# Mutating a minibinder against an acyltransferase

The target is acyl-[acyl-carrier-protein]--UDP-N-acetylglucosamine O-acyltransferase. The site spans a helix near its C-terminus and the neighbouring strands and loops.

Target sequence: MPVSSYLNTRPVLGDRVYLHDTAQVIGDVQIGDDCSIWCNSVLRGDVNRIVIGEGSNIQDFSMGHVSHKNAAKPDGSPLTIGKYVTIGHSVILHGCTIGDECLIGMGSIVMDDVVVEKHVMLGAGSLVSPGKVLESGHLYVGRPAAKVRALTEAEIAYLRYSAEHYVRVKNNYLAGEPG

Starting 94-residue binder: SEFPGFSDEELEKMSDKNLAYVALYFYVDKASEAAKDPKKAEKARKYAQKTIDAIRKLKELLGDDFEREMRIFESVIDPDKRRLGRRLIRKVKR

Co-folded model of the target and the binder:
Amino acid sequence: MPVSSYLNTRPVLGDRVYLHDTAQVIGDVQIGDDCSIWCNSVLRGDVNRIVIGEGSNIQDFSMGHVSHKNAAKPDGSPLTIGKYVTIGHSVILHGCTIGDECLIGMGSIVMDDVVVEKHVMLGAGSLVSPGKVLESGHLYVGRPAAKVRALTEAEIAYLRYSAEHYVRVKNNYLAGEPG
Amino acid sequence: SEFPGFSDEELEKMSDKNLAYVALYFYVDKASEAAKDPKKAEKARKYAQKTIDAIRKLKELLGDDFEREMRIFESVIDPDKRRLGRRLIRKVKR
Repeated sequence: MPVSSYLNTRPVLGDRVYLHDTAQVIGDVQIGDDCSIWCNSVLRGDVNRIVIGEGSNIQDFSMGHVSHKNAAKPDGSPLTIGKYVTIGHSVILHGCTIGDECLIGMGSIVMDDVVVEKHVMLGAGSLVSPGKVLESGHLYVGRPAAKVRALTEAEIAYLRYSAEHYVRVKNNYLAGEPG
Repeated sequence: SEFPGFSDEELEKMSDKNLAYVALYFYVDKASEAAKDPKKAEKARKYAQKTIDAIRKLKELLGDDFEREMRIFESVIDPDKRRLGRRLIRKVKR
């Protein structure tokens, strides 16, 4: 089973969530309706909480982890992912906040206390340094990530469309699973 | 409307550049999806041509920014569609 507890805390899944058999979801993780967690991805909510909003996808080989609470940072760095977010292949999310309807391009690294505001595209292979804020409605790329320009209307619409596409794809997987 | 998230009125008000971006993002998706079904091969070819037309329009409108903008597009679209997108972009650059 791709779901396991940390101490006495077990992940909570919404309706119609798809978890590939090779995924690992551990501990204090709350996953909203219609989310999908793909092959060999890891969400480990052991020393802090992970929350994922409805309709979001975490693609193959991606991971989410968190930073513990301490005296200097009483809340630590939990991981929060909004609604209808696309997390591309091989993405590392650590202790950050991702707003609704963002696209995190494959191979990107998003570090502690980063805030990605809603409606952001982050290009493939980008690195977002700790504590940075990515401004809503913009395209960011690079290592380190830098603002390139505002998103076009097409790109903003594509953010939601991309996530909804994965909802449809995961529904095919749910329908085809052996009973 | 033909494009998710846009009414016909919204599409009629768009600049040529914005409409070409809409066509690019959504027709490459339609072409890729149709290509998965051998029974839809004609649709796949028609959507691929519409994608090519959008890329040609963007090449005209973006000038020196065209190469950068196509690399960005390839960077953010679904990997399943990236190979088709790259092939069609190459056709326009030739």

All structures and binding outcomes here are computed, and none has been checked by experiment. Mutations are always in the binder, and each design is compared with the parent sequence, the best so far.

## Helix 4 and the N-terminal loop

In E69F+I77L, the original E69 forms a salt bridge with target R149, while I77 grazes target Y158. The mutant looks like a large step backward in predicted binding. No reliable pose emerges, plausibly because phenylalanine cannot pair with arginine's charge, though I77L may contribute.

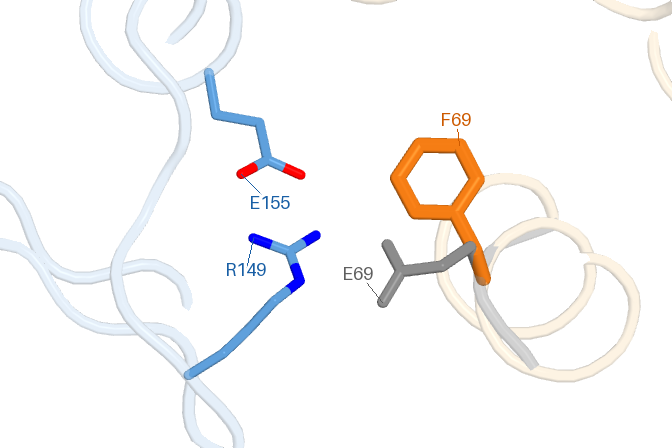
E69F laid onto the earlier pose near R149 and E155, with the old side chain gray, the new one orange and target residues blue. Dashes in these pictures mark polar contacts in a single prediction; the text follows the consensus of the predictions, so the two can differ.

F26Y+V76F changes F26, which rests against target A157 and Y161, and V76, against target M121. Once both are introduced, the modelled interaction weakens sharply. The binder has no dependable placement; either enlarged side chain could crowd the interface.

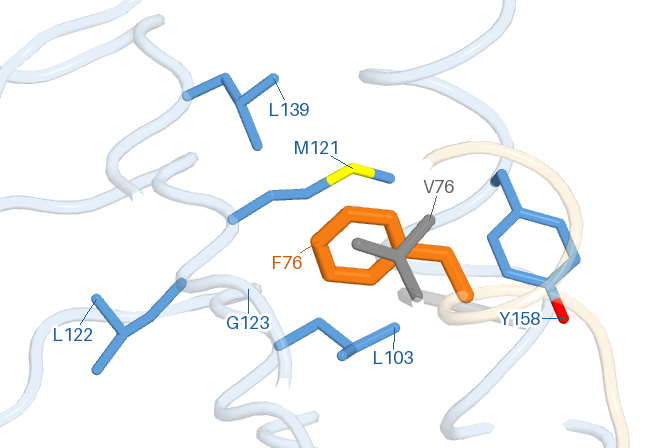
V76F beside target L103, M121 and L139.

F6N+M14Y alters two loop residues: F6 lies against target E153 and A157, and M14 brushes E153. We'd expect binding to be much weaker than the parent's. Neither replacement keeps steady contact, and binder P4 leaves target Y161. Polar asparagine may fail to hold the loop down, but M14Y could share responsibility.

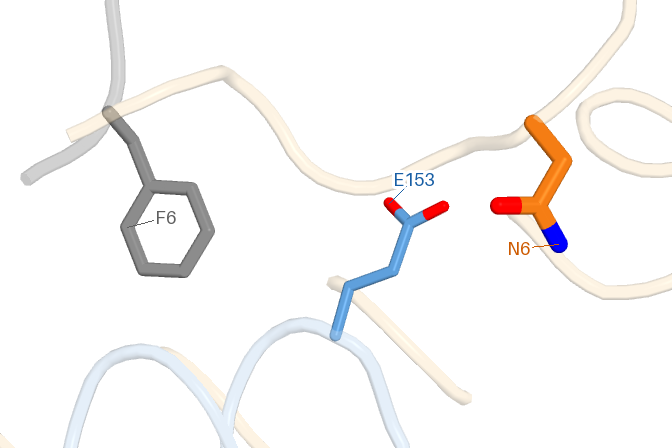
F6N near target E153, with the old binder laid onto the new pose.

## The surface around target T152

Y21H+E69Q replaces Y21, which leans on target T152, and neutralizes the partner of target R149. Predicted affinity sinks far below the parent's. The pose is uncertain; a smaller ring and the missing charge are both possible causes.

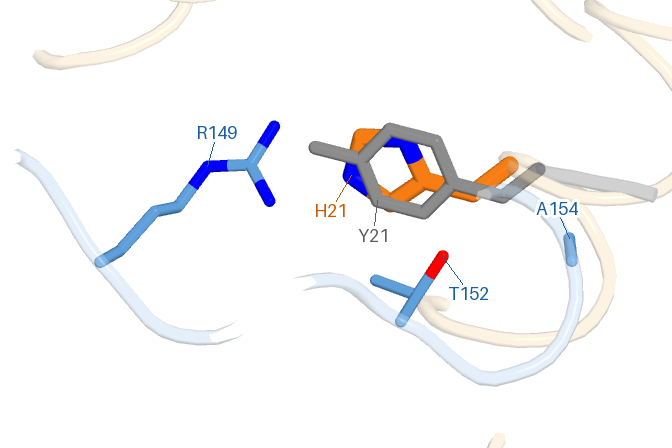
Y21H with target R149, T152 and A154.

Y21L changes that same neighbour of target T152 alone. In the model, this mutant looks like a major setback. L21 still touches T152, and binder P79 gains target M106, so the contacts explain little. Tyrosine evidently supplies something leucine lacks, perhaps its reach or hydroxyl.

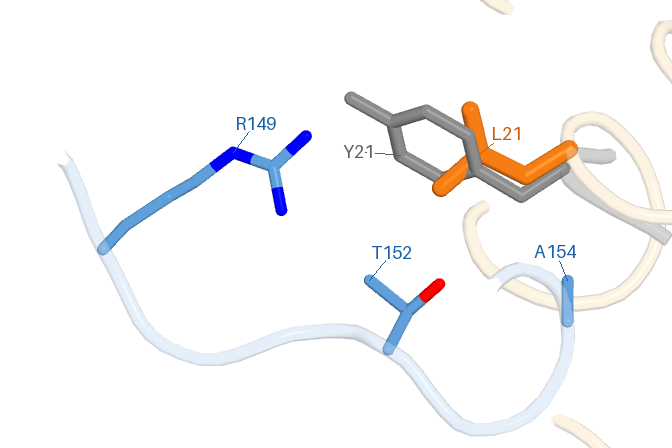
Y21L with target R149, T152 and A154.

## The binder's loops

D78I removes an aspartate that hydrogen-bonds to target Y166. With it, the predicted interaction weakens. I78 makes a backbone hydrogen bond to target Y158 and lies against Y158 and H165, while binder F26 gains Y158. Here these gains apparently do not repay the lost polar contact.

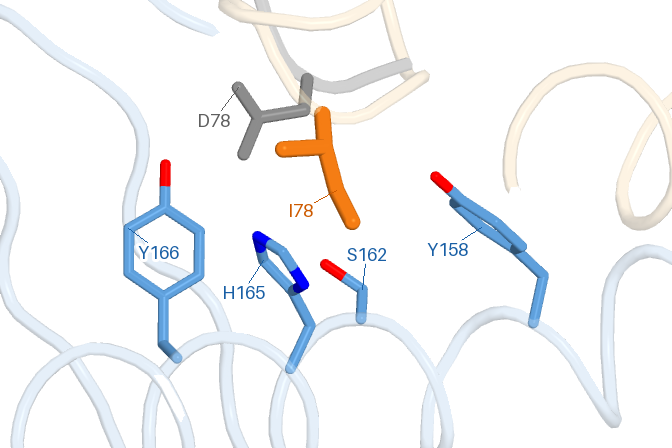
D78I among target Y158, S162, H165 and Y166.

F6L trims the side chain lying on target E153 and A157. For this variant, we'd expect stronger binding than the parent's. L6 keeps only A157, so added contact is not the explanation; leucine may fit more comfortably while remaining hydrophobic. F6L joins the parent sequence.

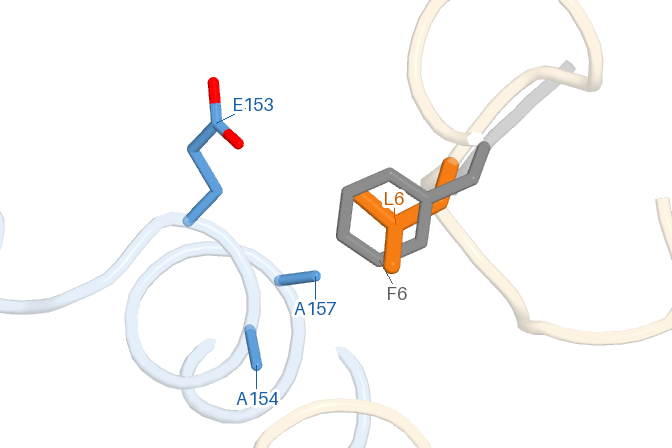
F6L beside target E153, A154 and A157.

E33D+D78N shortens E33, which skims target H165, and neutralizes the partner of target Y166. Predicted affinity falls below the parent's. D33 makes no steady contact, N78 rests on H165, and binder F26 gains target Y158. Losing the Y166 hydrogen bond may again be costly, though E33D clouds the comparison.

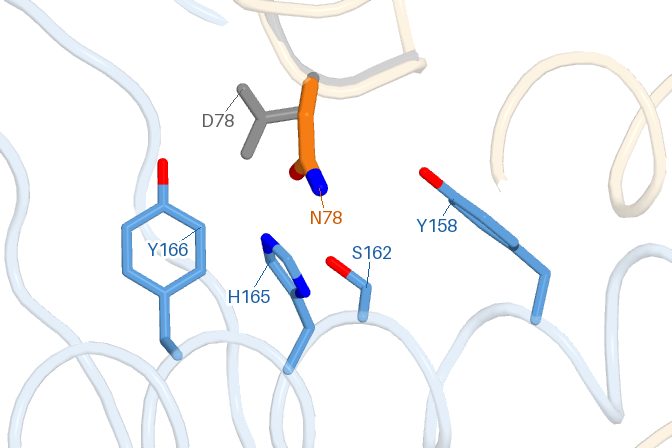
D78N among target Y158, S162, H165 and Y166.

## Helix 2 and its neighbours

V22L+V76I enlarges the valines touching target A154 and M121, respectively. The mutant looks like a step backward in modelled binding. Both contacts persist, I76 adds target L103, binder N18 hydrogen-bonds to the A154 backbone, and binder F26 gains target Y158. These gains leave the decline unexplained, unless the extra bulk strains the fit.

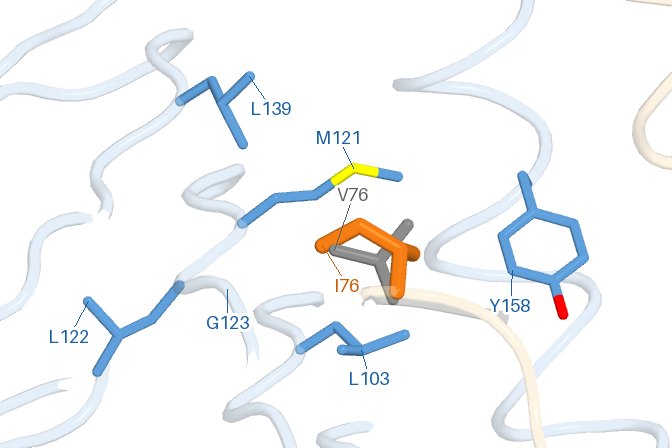
V76I near target L103, M121 and L139.

Y21F+E33S removes the hydroxyl from Y21, against target T152, and shortens E33, at the edge of target H165. The predicted interaction weakens greatly. F21 only grazes target T152 and A154, S33 has no steady partner, and binder E69 stops packing against target R149. The hydroxyl may help seat the ring, although E33S is not excluded.

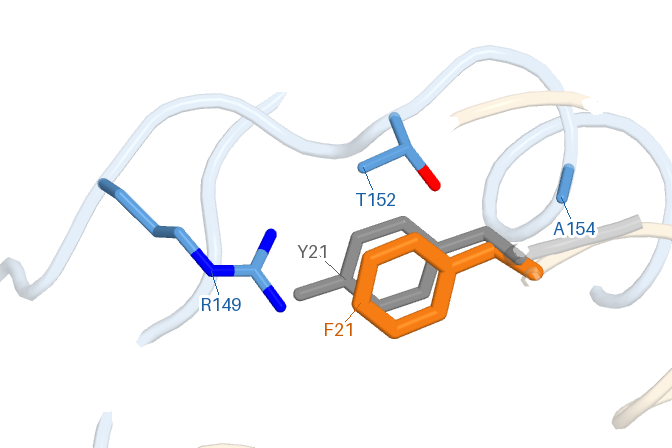
Y21F with target R149, T152 and A154.

V22I+E69A enlarges the valine on target A154 and removes the salt bridge to target R149. We'd expect binding to be far weaker than the parent's. As with the other E69 replacements, no trustworthy pose appears. That implicates the salt bridge, though each came with a second mutation.

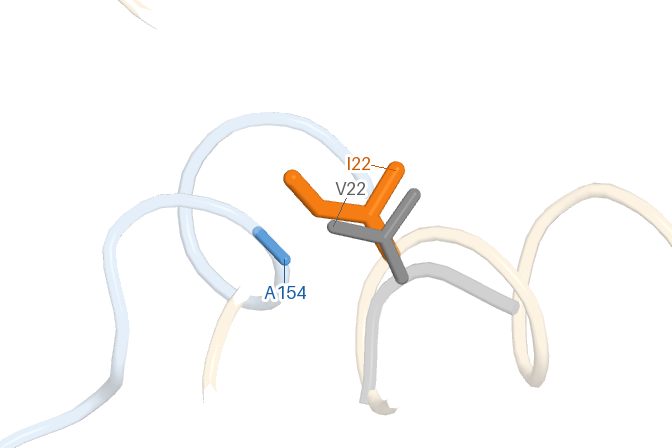
V22I beside target A154.

N18T+D29Y changes N18, lightly touching target T152 and E153, and D29, which hydrogen-bonds to and rests against target Y161. Computed affinity drops far below the parent's. The binder finds no convincing position, perhaps because tyrosine cannot reproduce aspartate's compact hydrogen bond; N18T's share is unknown.

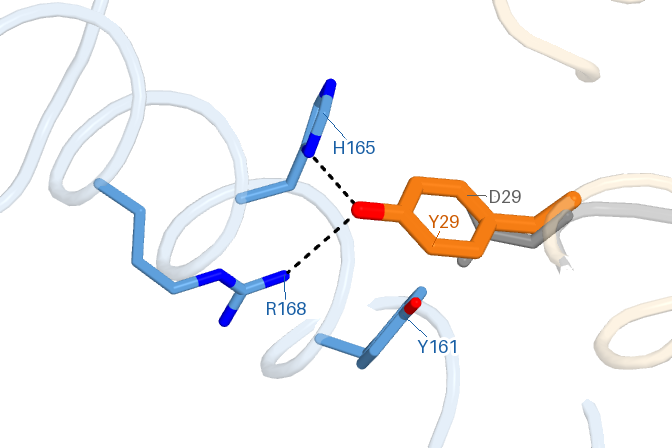
D29Y near target Y161, H165 and R168.

Y25S removes a ring that hydrogen-bonds to target E155 and lies against E155 and Y158. This mutant looks like a severe loss in predicted binding. This lone change leaves no reliable pose, suggesting that Y25 is an anchor. Serine keeps a hydroxyl but lacks the reach and packing surface.

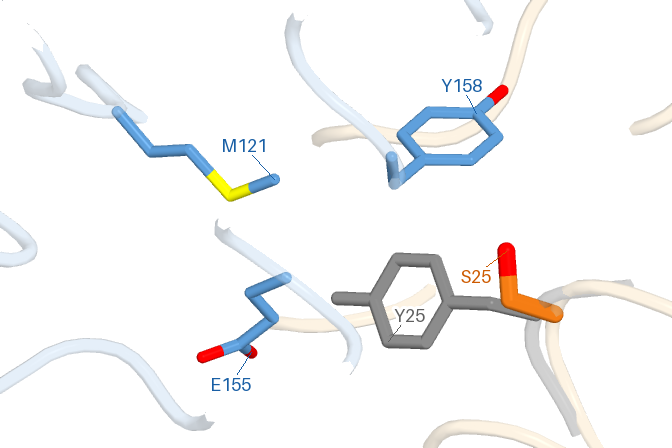
Y25S laid onto the earlier pose, with target M121, E155 and Y158.

D29I+E33Q removes the charges from D29, hydrogen-bonded to target Y161, and E33, brushing target H165. Once both are introduced, the modelled interaction weakens greatly. I29 lies against target Y158 and Y161 without the hydrogen bond, and Q33 skims Y161 and H165. Packing may be a poor substitute for that bond, though neither mutation is isolated.

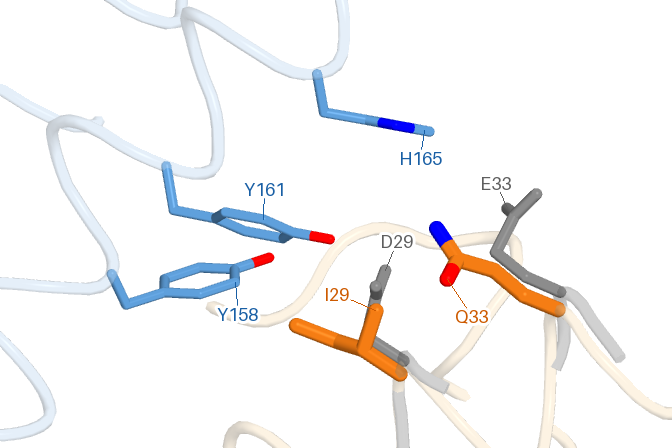
D29I+E33Q with target Y158, Y161 and H165.

## The entry to helix 5

D78I+K81D replaces the aspartate bonded to target Y166 and reverses the charge of K81, which grazes target H165. We'd expect stronger binding than the parent's. I78 makes a backbone hydrogen bond to target Y158 and nestles against S162 and H165, while D81 brushes Y158. Elsewhere, binder L6 and N18 engage target E153, F26 trades target A157 for Y158, and P79 leaves target H89.

D78I alone was unfavorable, so K81D may help the loop settle, perhaps by replacing the lost negative charge near the start of helix 5. However, that earlier design also lacked F6L, so the credit cannot be separated. Both mutations are kept.

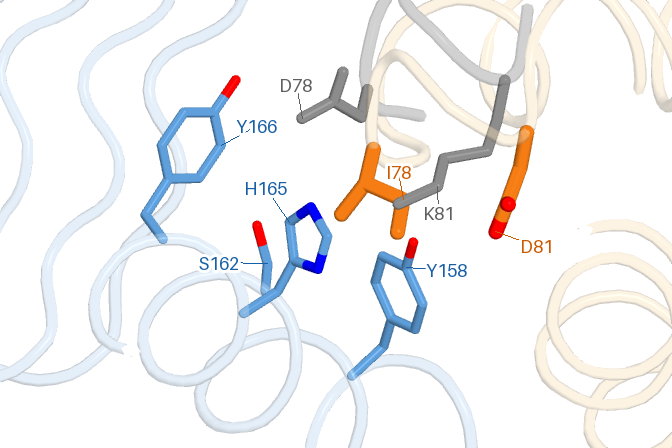
D78I+K81D among target Y158, S162, H165 and Y166.

## The whole interface

The best design is F6L+D78I+K81D, with a confidently modelled interface and far better predicted binding than the start.

Its sequence: SEFPGLSDEELEKMSDKNLAYVALYFYVDKASEAAKDPKKAEKARKYAQKTIDAIRKLKELLGDDFEREMRIFESVIIPDDRRLGRRLIRKVKR

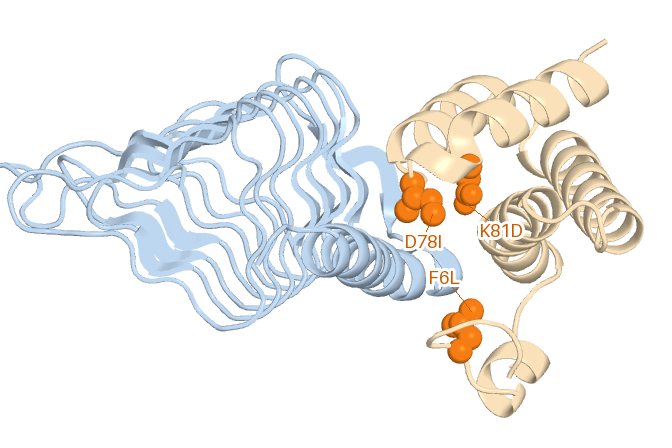
The final complex, with the target pale blue, the binder pale orange and the changed side chains as orange spheres.

The predictions favor a binder whose helix 2 keeps tyrosine at 21 against target T152 and tyrosine at 25 against target E155 and Y158, the two requirements supported by single mutations. Paired changes suggest keeping aspartate at 29 for target Y161, glutamate at 69 for target R149, phenylalanine at 26, and compact valines at 22 and 76 for target A154 and M121.

The loops appear more adaptable. Leucine at 6 suits target A157, and isoleucine at 78 is favored beside target S162 and H165 when accompanied by D81 and L6. The models argue against replacing either anchoring tyrosine, giving up the charged partners of target R149 and Y161, or adding bulk simply to gain contacts.